# A nanobody against a PIN domain protein

A loop proline, with a rigid ring to lean on and a backbone carbonyl able to accept a hydrogen bond, marks this site on a PIN domain-containing protein from Pseudomonadota. Beside it lie helices bearing leucines, valines and a few acidic residues.

Target sequence: MSMVLDTDVMVAALRSPGGASAELLSQVLVGDRTAMASVPLFVEYESVMSRSEHLKAAGAVVADVQNLLDVLAGVIEPVEIRYLWRPQLTDADDDMVLECAANGNARHLVTFNVADFKGPAERFGVRPLTPGQMLKETKP

Starting nanobody, numbered sequentially along the chain: EVKLVESGGGLVQPGGSLRLSCAASGSLDDFLFIGWYRQTPGKQRDLVADIVLKLLTRYGDSVKGRFTISRDNTKNTVYLQMNSLKPEDTAVYYCYGRDYDGREYWGQGTQVTVSS

Co-folded model of the target and the binder:
């Protein structure tokens, strides 16, 4: 099962270490699930997760996020962006996540903003769902 | 060679509590993840709880909300606080970790029995 994690899921994992997002990300980090990311999406993960409000909420420092992303980089399936999609969504940051999923032929896009992705994602065969919903899907 | 040693198992009544300890002979920071699995006779070992990269935790569905995993780096020890224990929690509990090179480490196991 191939999936892309929206940045909001990465932030939720950091801020709520016992929640569904954290469980899903932990499964990826230990090799029990496979996730995909493009370079732009991975840069976005680092930028957003390193913001002081998220670090403070997590009781973490920048080095903790850097270590997590270093491990993630070693297990993530890289996606090359061959097509730059025109804006399909209200939020341009959401376009970047959808572009990753479409170019990677991901089956799932894990996000808390399911409604924002539903129509646009269907055109590319990508099913948006929440972290809790994704955990209920068949494991790899 | 790193060794994991469990303690704190025993017999407890339903609704009771136990605290398991897993002492590592080396630094806890050497593990990608470390935590607890459990096994009942004739079944596979199931994840109870673990800590990943010091930041994230996982809990098995049947223990979520009742068990809490934590770590103490000064003692190189991982703890499992088990509250509201049920007969189905009866099992051998193993400390388990995997380092950044993929090496796996299992403790000898400690028996937890929940019986009225």
């Amino acid at each position: 099962m191939s999936m892309v994690l929206d940045t909001d899921v990465m932030v939720a994992a950091l801020r709520s270490p016992g929640g569904a997002s954290a469980e899903l990300l932990s499964q990826v980090l230990v090799g029990d699930r496979t996730a995909m990311a493009s370079v732009p999406l991975f840069v976005e993960y680092e930028s957003v997760m390193s913001r002081s409000e998220h670090l403070k909420a997590a009781g973490a420092v920048v080095a903790d996020v850097q270590n997590l992303l270093d491990v993630l980089a070693g297990v993530i399936e890289p996606v090359e962006i061959r097509y730059l999609w025109r804006p399909q969504l209200t939020d341009a940051d959401d376009d970047m996540v959808l572009e990753c999923a479409a170019n990677g032929n991901a089956r799932h896009l894990v996000t808390f903003n399911v409604a924002d992705f539903k129509g646009p994602a269907e055109r590319f065969g990508v099913r948006p769902l929440t972290p809790g919903q994704m955990l209920k899907e068949t494991k790899p | 060679e790193v060794k994991l040693v469990e303690s704190g198992g025993g017999l407890v009544q339903p609704g009771g509590s136990l605290r398991l300890s897993c002492a590592a002979s080396g630094s806890l920071d050497d593990f990608l993840f470390i935590g607890w699995y459990r096994q009942t006779p004739g079944k596979q070992r199931d994840l109870v709880a673990d800590i990943v990269l010091k930041l994230l935790t996982r809990y098995g569905d049947s223990v979520k909300g009742r068990f809490t995993i934590s770590r103490d780096n000064t003692k190189n020890t991982v703890y499992l606080q088990m509250n509201s224990l049920k007969p189905e929690d009866t099992a051998v509990y193993y400390c388990y970790g995997r380092d950044y090179d993929g090496r796996e480490y299992w403790g000898q196991g400690t028996q937890v029995t929940v019986s009225s």

All structures and binding effects here are computed estimates that only experiments could confirm. Mutations are always in the nanobody, and each variant is built on and compared with the incumbent, the best design so far.

At the start, the nanobody's CDR2 lies across target L25, S26, L29, V30, D64 and L68, and hydrogen-bonds to the proline, P17. CDR1 and CDR3 reach target V30 and V71.

## The CDR2 and CDR1 contacts

The first variant, L to F at position 56 in CDR2, is expected to bind about as well as the start and is not kept. Leucine meets target L25 and S26, whereas the ring reaches A13, P17, A22, L25, L29 and L68. Nanobody T57 loses its hydrogen bonds to P17, which may offset the broader nonpolar contact.

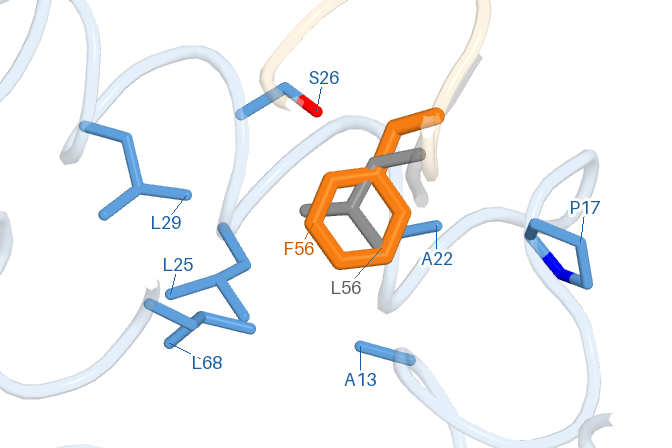
L to F at position 56 near target P17, L25 and L68, with the old side chain gray, the new one orange and target residues blue. Each close-up shows one of several predicted models, with close polar atoms joined by dashes; the discussion ignores those that don't recur across predictions.

Changing F to A at position 33 in CDR1 also leaves predicted binding about level, and the incumbent stays. Phenylalanine rests against target V30 and alanine only grazes it, so the ring appears dispensable.

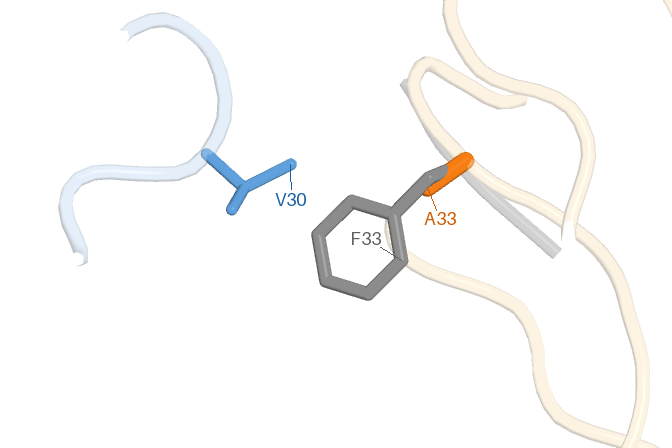
F to A at position 33 beside target V30.

With L to K at position 32, L to F at position 53 and L to I at position 55, the nanobody is expected to be a far weaker binder. The leucines cover target V71, L29, D64 and L68, while the variant cannot be placed reliably. Added charge or altered shape could disturb this mostly nonpolar surface.

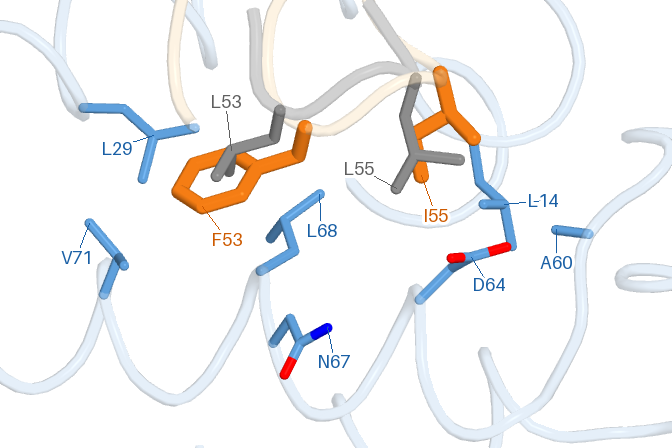
L to I at position 55 and L to F at position 53 near target L29, D64 and L68.

Combining F to A at position 33, L to R at position 55 and L to F at position 56 gives a design expected to be a stronger binder, and it becomes the incumbent. Position 55 leaves target D64 and L68 to lie against P17 and hydrogen-bond to the backbone of L14 and A58, as suits arginine's long reach. F56 covers target P17, A22, L25, L29 and L68, while A33 hardly reaches V30. Arginine is the only mutation not already tried alone, but it may depend on the others.

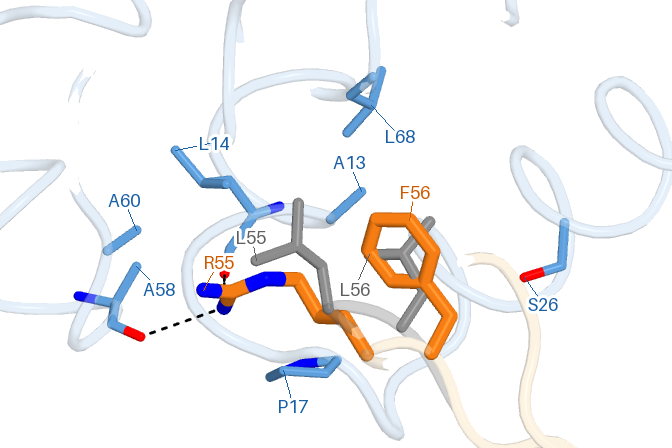
L to F at position 56 and L to R at position 55 near target L14, P17, A58 and L68.

## CDR3 at target V30

A variant with R to Q at position 98 is expected to be a stronger binder and becomes the incumbent. Both side chains touch target V30 and hydrogen-bond to its backbone, so the contacts do not explain the gain. A neutral donor may be easier to accommodate beside valine.

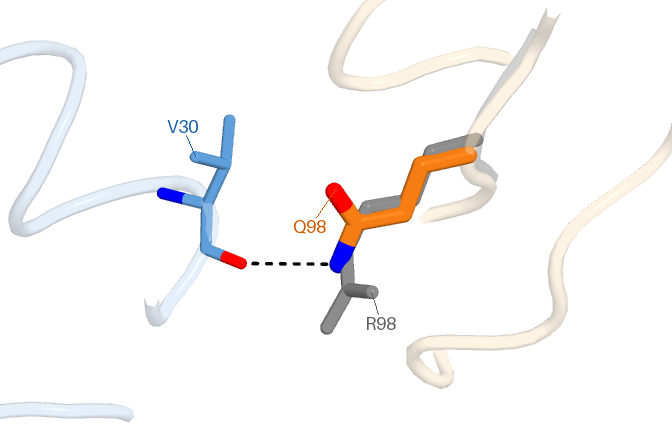
R to Q at position 98 beside target V30.

## The surface around target P17

After F to P at position 56, the nanobody is expected to be a far weaker binder. No dependable arrangement with the target emerges. Proline probably cannot span the nonpolar patch from target P17 to L68 as phenylalanine does, and it may also distort CDR2.

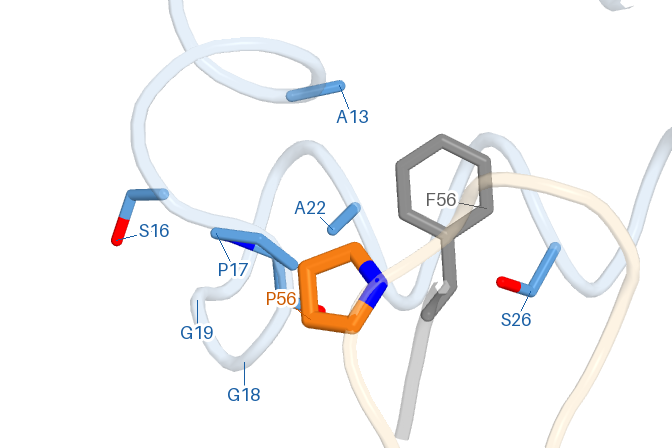
F to P at position 56, overlaid on the incumbent's pose near target A13, P17 and A22.

The variant with F to S at position 56 is likewise expected to be a far weaker binder. Serine only brushes target P17, A22 and S26, and nanobody T57 loses its backbone hydrogen bond to P17. A small polar side chain seems to leave the patch unfilled.

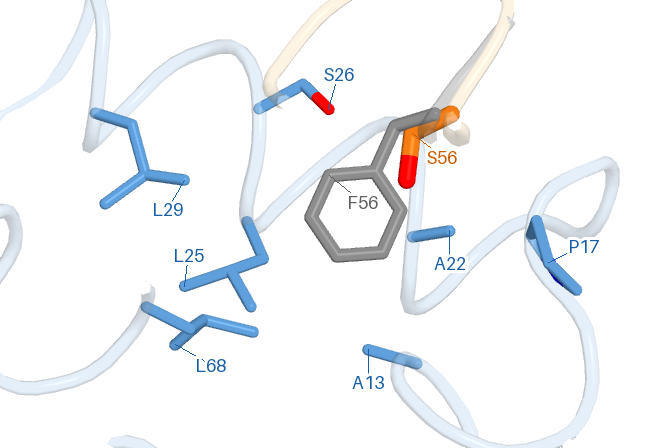
F to S at position 56 near target P17, A22, L25 and S26.

Together, R to L at position 55, F to W at position 56 and Q to F at position 98 are expected to yield a much weaker binder. Tryptophan covers the patch and hydrogen-bonds to the backbone of target A13. However, the bonds from positions 55 and 98 to target A58 and V30 vanish, and nanobody V52 loses target L29 and V30. Either lost bonds or excess bulk could be responsible.

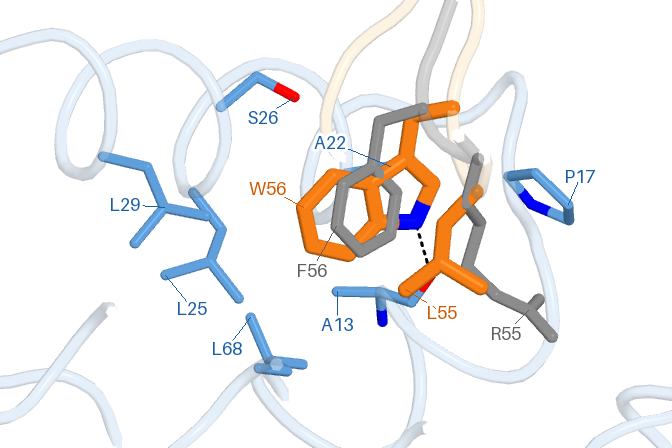
F to W at position 56 and R to L at position 55 near target A13, P17 and L29.

## The flanks of CDR1 and CDR2

Mutating F to L at position 31, I to V at position 34 and K to E at position 54 is expected to make little difference, and the incumbent is retained. None touches the target consistently before or after, which may be why even a charge reversal is tolerated.

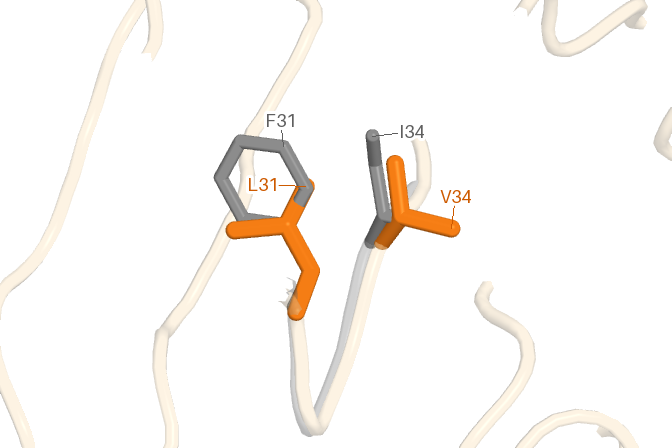
F to L at position 31 and I to V at position 34, with no target residue close enough to draw.

## CDR2 along the target loop and helices

A variant carrying F to G at position 56, T to V at position 57 and R to I at position 58 is expected to be a far weaker binder. Its placement is uncertain. It lacks both the ring and nanobody R58, which touches target E23 and S26 and forms a salt bridge with D32. T57 bonds to target P17 through its backbone, something valine could in principle preserve.

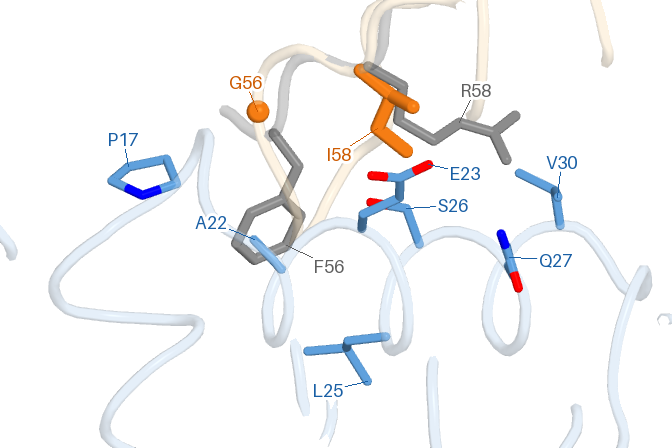
F to G at position 56 and R to I at position 58, overlaid on the incumbent's pose near target P17, E23 and S26.

A far weaker binder is also expected from R to M at position 55, F to Q at position 56 and Y to H at position 100. No reliable complex is predicted. Methionine cannot reproduce arginine's bond to target A58, glutamine brings polarity to the nonpolar patch, and histidine offers target V71 a smaller ring. Their separate effects are unresolved.

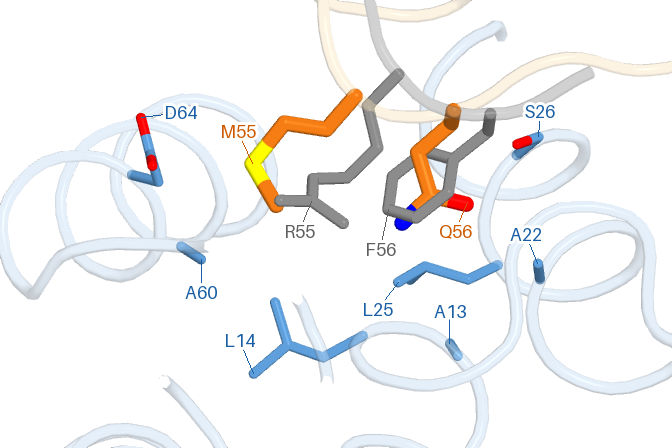
F to Q at position 56 and R to M at position 55 near target L14, A22 and L25.

With R to H at position 55 alone, the design is expected to be a weaker binder. Histidine scarcely meets target P17 and makes no bond to the A58 backbone, suggesting that arginine's length and donor groups matter.

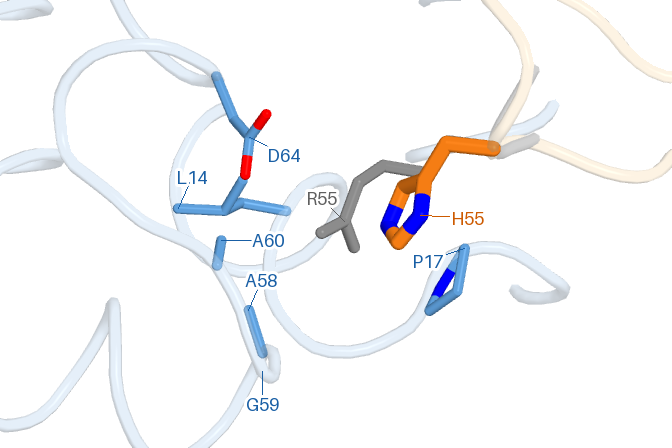
R to H at position 55 near target L14, P17 and A58.

The combination of L to W at position 53, F to N at position 56 and R to S at position 58 is expected to bind far more weakly. Its orientation on the target is unresolved. Tryptophan may crowd target L68, asparagine replaces the nonpolar ring, and serine cannot form the salt bridge to target D32.

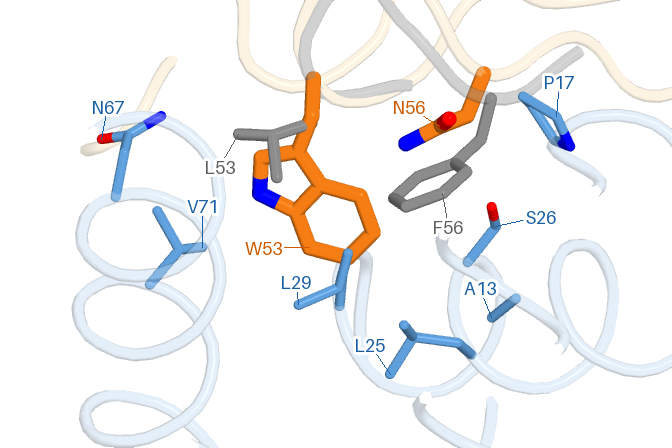
F to N at position 56 and L to W at position 53, overlaid on the incumbent's pose near target P17, L25 and L29.

## The surface around target L29 and V30

Changing L to V at position 53 gives an expected near tie, and leucine is kept. Valine retains target L68 and adds L29, so either aliphatic side chain seems to suit this spot.

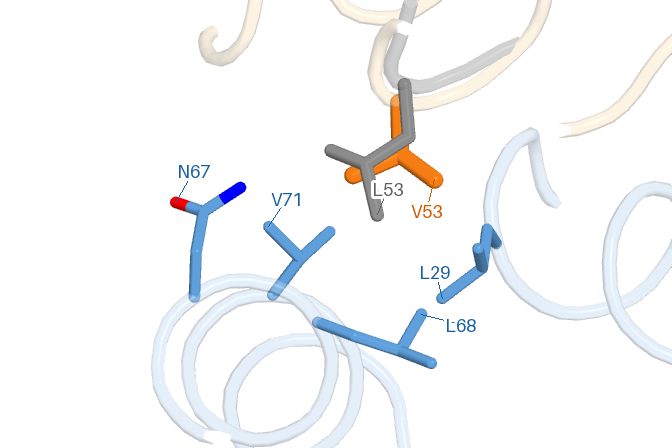
L to V at position 53 near target L29 and L68.

For V to Y at position 52, a far weaker binder is expected. Valine nestles against target S26, L29 and V30, whereas the tyrosine variant has no well-defined placement. The large ring probably does not fit so close to the helix.

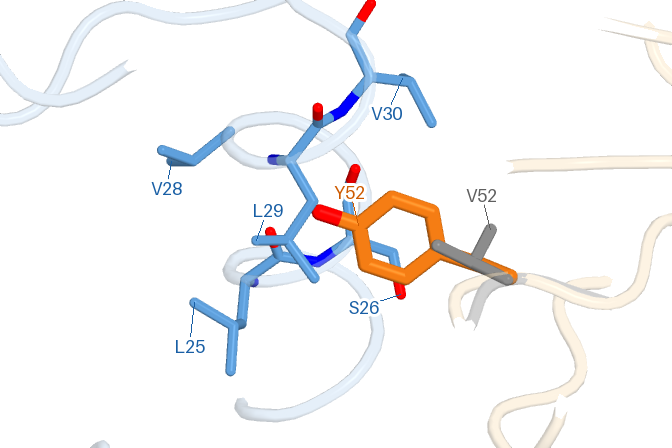
V to Y at position 52, overlaid on the incumbent's pose near target S26, L29 and V30.

The variant with L to V at position 32, A to V at position 33 and V to N at position 52 is expected to be a much weaker binder. All these positions lie near target V30 in the incumbent, and the variant cannot be positioned with confidence. Burying asparagine against target L29 and V30 is one plausible cost, though it is not isolated.

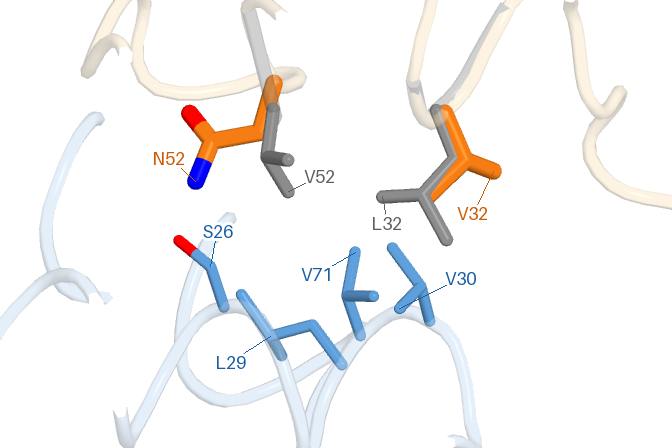
V to N at position 52 and L to V at position 32, overlaid on the incumbent's pose near target L29, V30 and V71.

With L to E at position 32, the nanobody is expected to be a far weaker binder. Leucine sits against target V30, while glutamate only skims L29, V30 and V71, and nanobody T57 loses its bond to P17. These nonpolar residues offer a carboxylate no partner, which probably accounts for the loss.

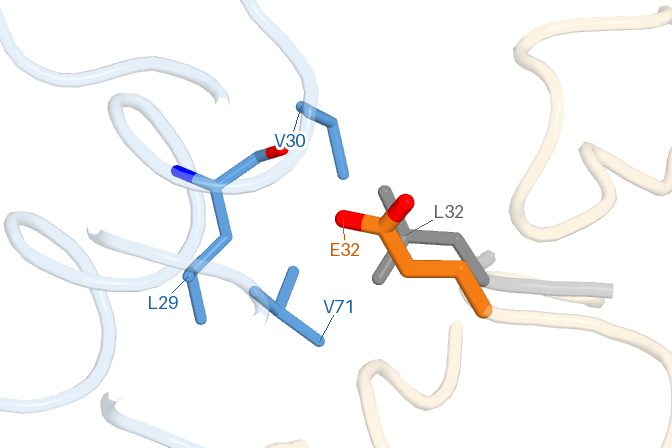
L to E at position 32 near target L29, V30 and V71.

## The whole interface

The best design carries A33, R55, F56 and Q98. It has a confidently modelled interface and is expected to be a far stronger binder than the start.

Final sequence: EVKLVESGGGLVQPGGSLRLSCAASGSLDDFLAIGWYRQTPGKQRDLVADIVLKRFTRYGDSVKGRFTISRDNTKNTVYLQMNSLKPEDTAVYYCYGQDYDGREYWGQGTQVTVSS

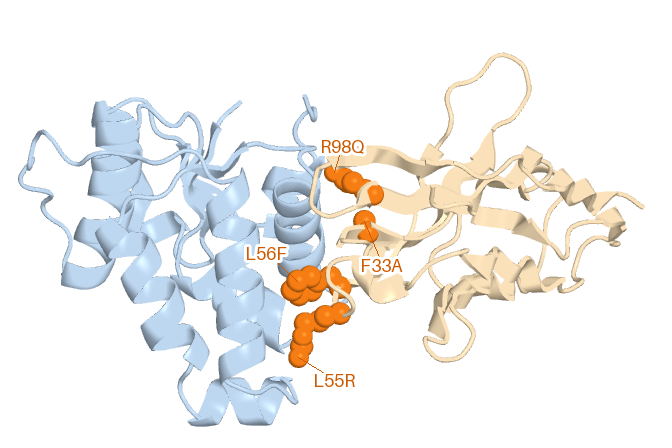
The final complex, with the target pale blue, the nanobody pale orange and side chains that differ from the start as orange spheres.

The predictions favor a large nonpolar side chain at position 56, with phenylalanine spanning target P17, A22, L25, L29 and L68. Around it they favor compact valine at 52, leucine or valine at 53, and leucine at 32. Among polar contacts, they prefer arginine to histidine at 55, reaching the target A58 backbone, and glutamine to arginine at 98, bonding to the V30 backbone.

The model also has nanobody T57 bonded to target P17, R58 paired with target D32, framework K64 paired with target E23, and Y100 against target V71, although none is tested alone. Positions 31, 33, 34 and 54 appear more forgiving. The predictions disfavor small or polar residues at 56, bulk at 52 and charge at 32.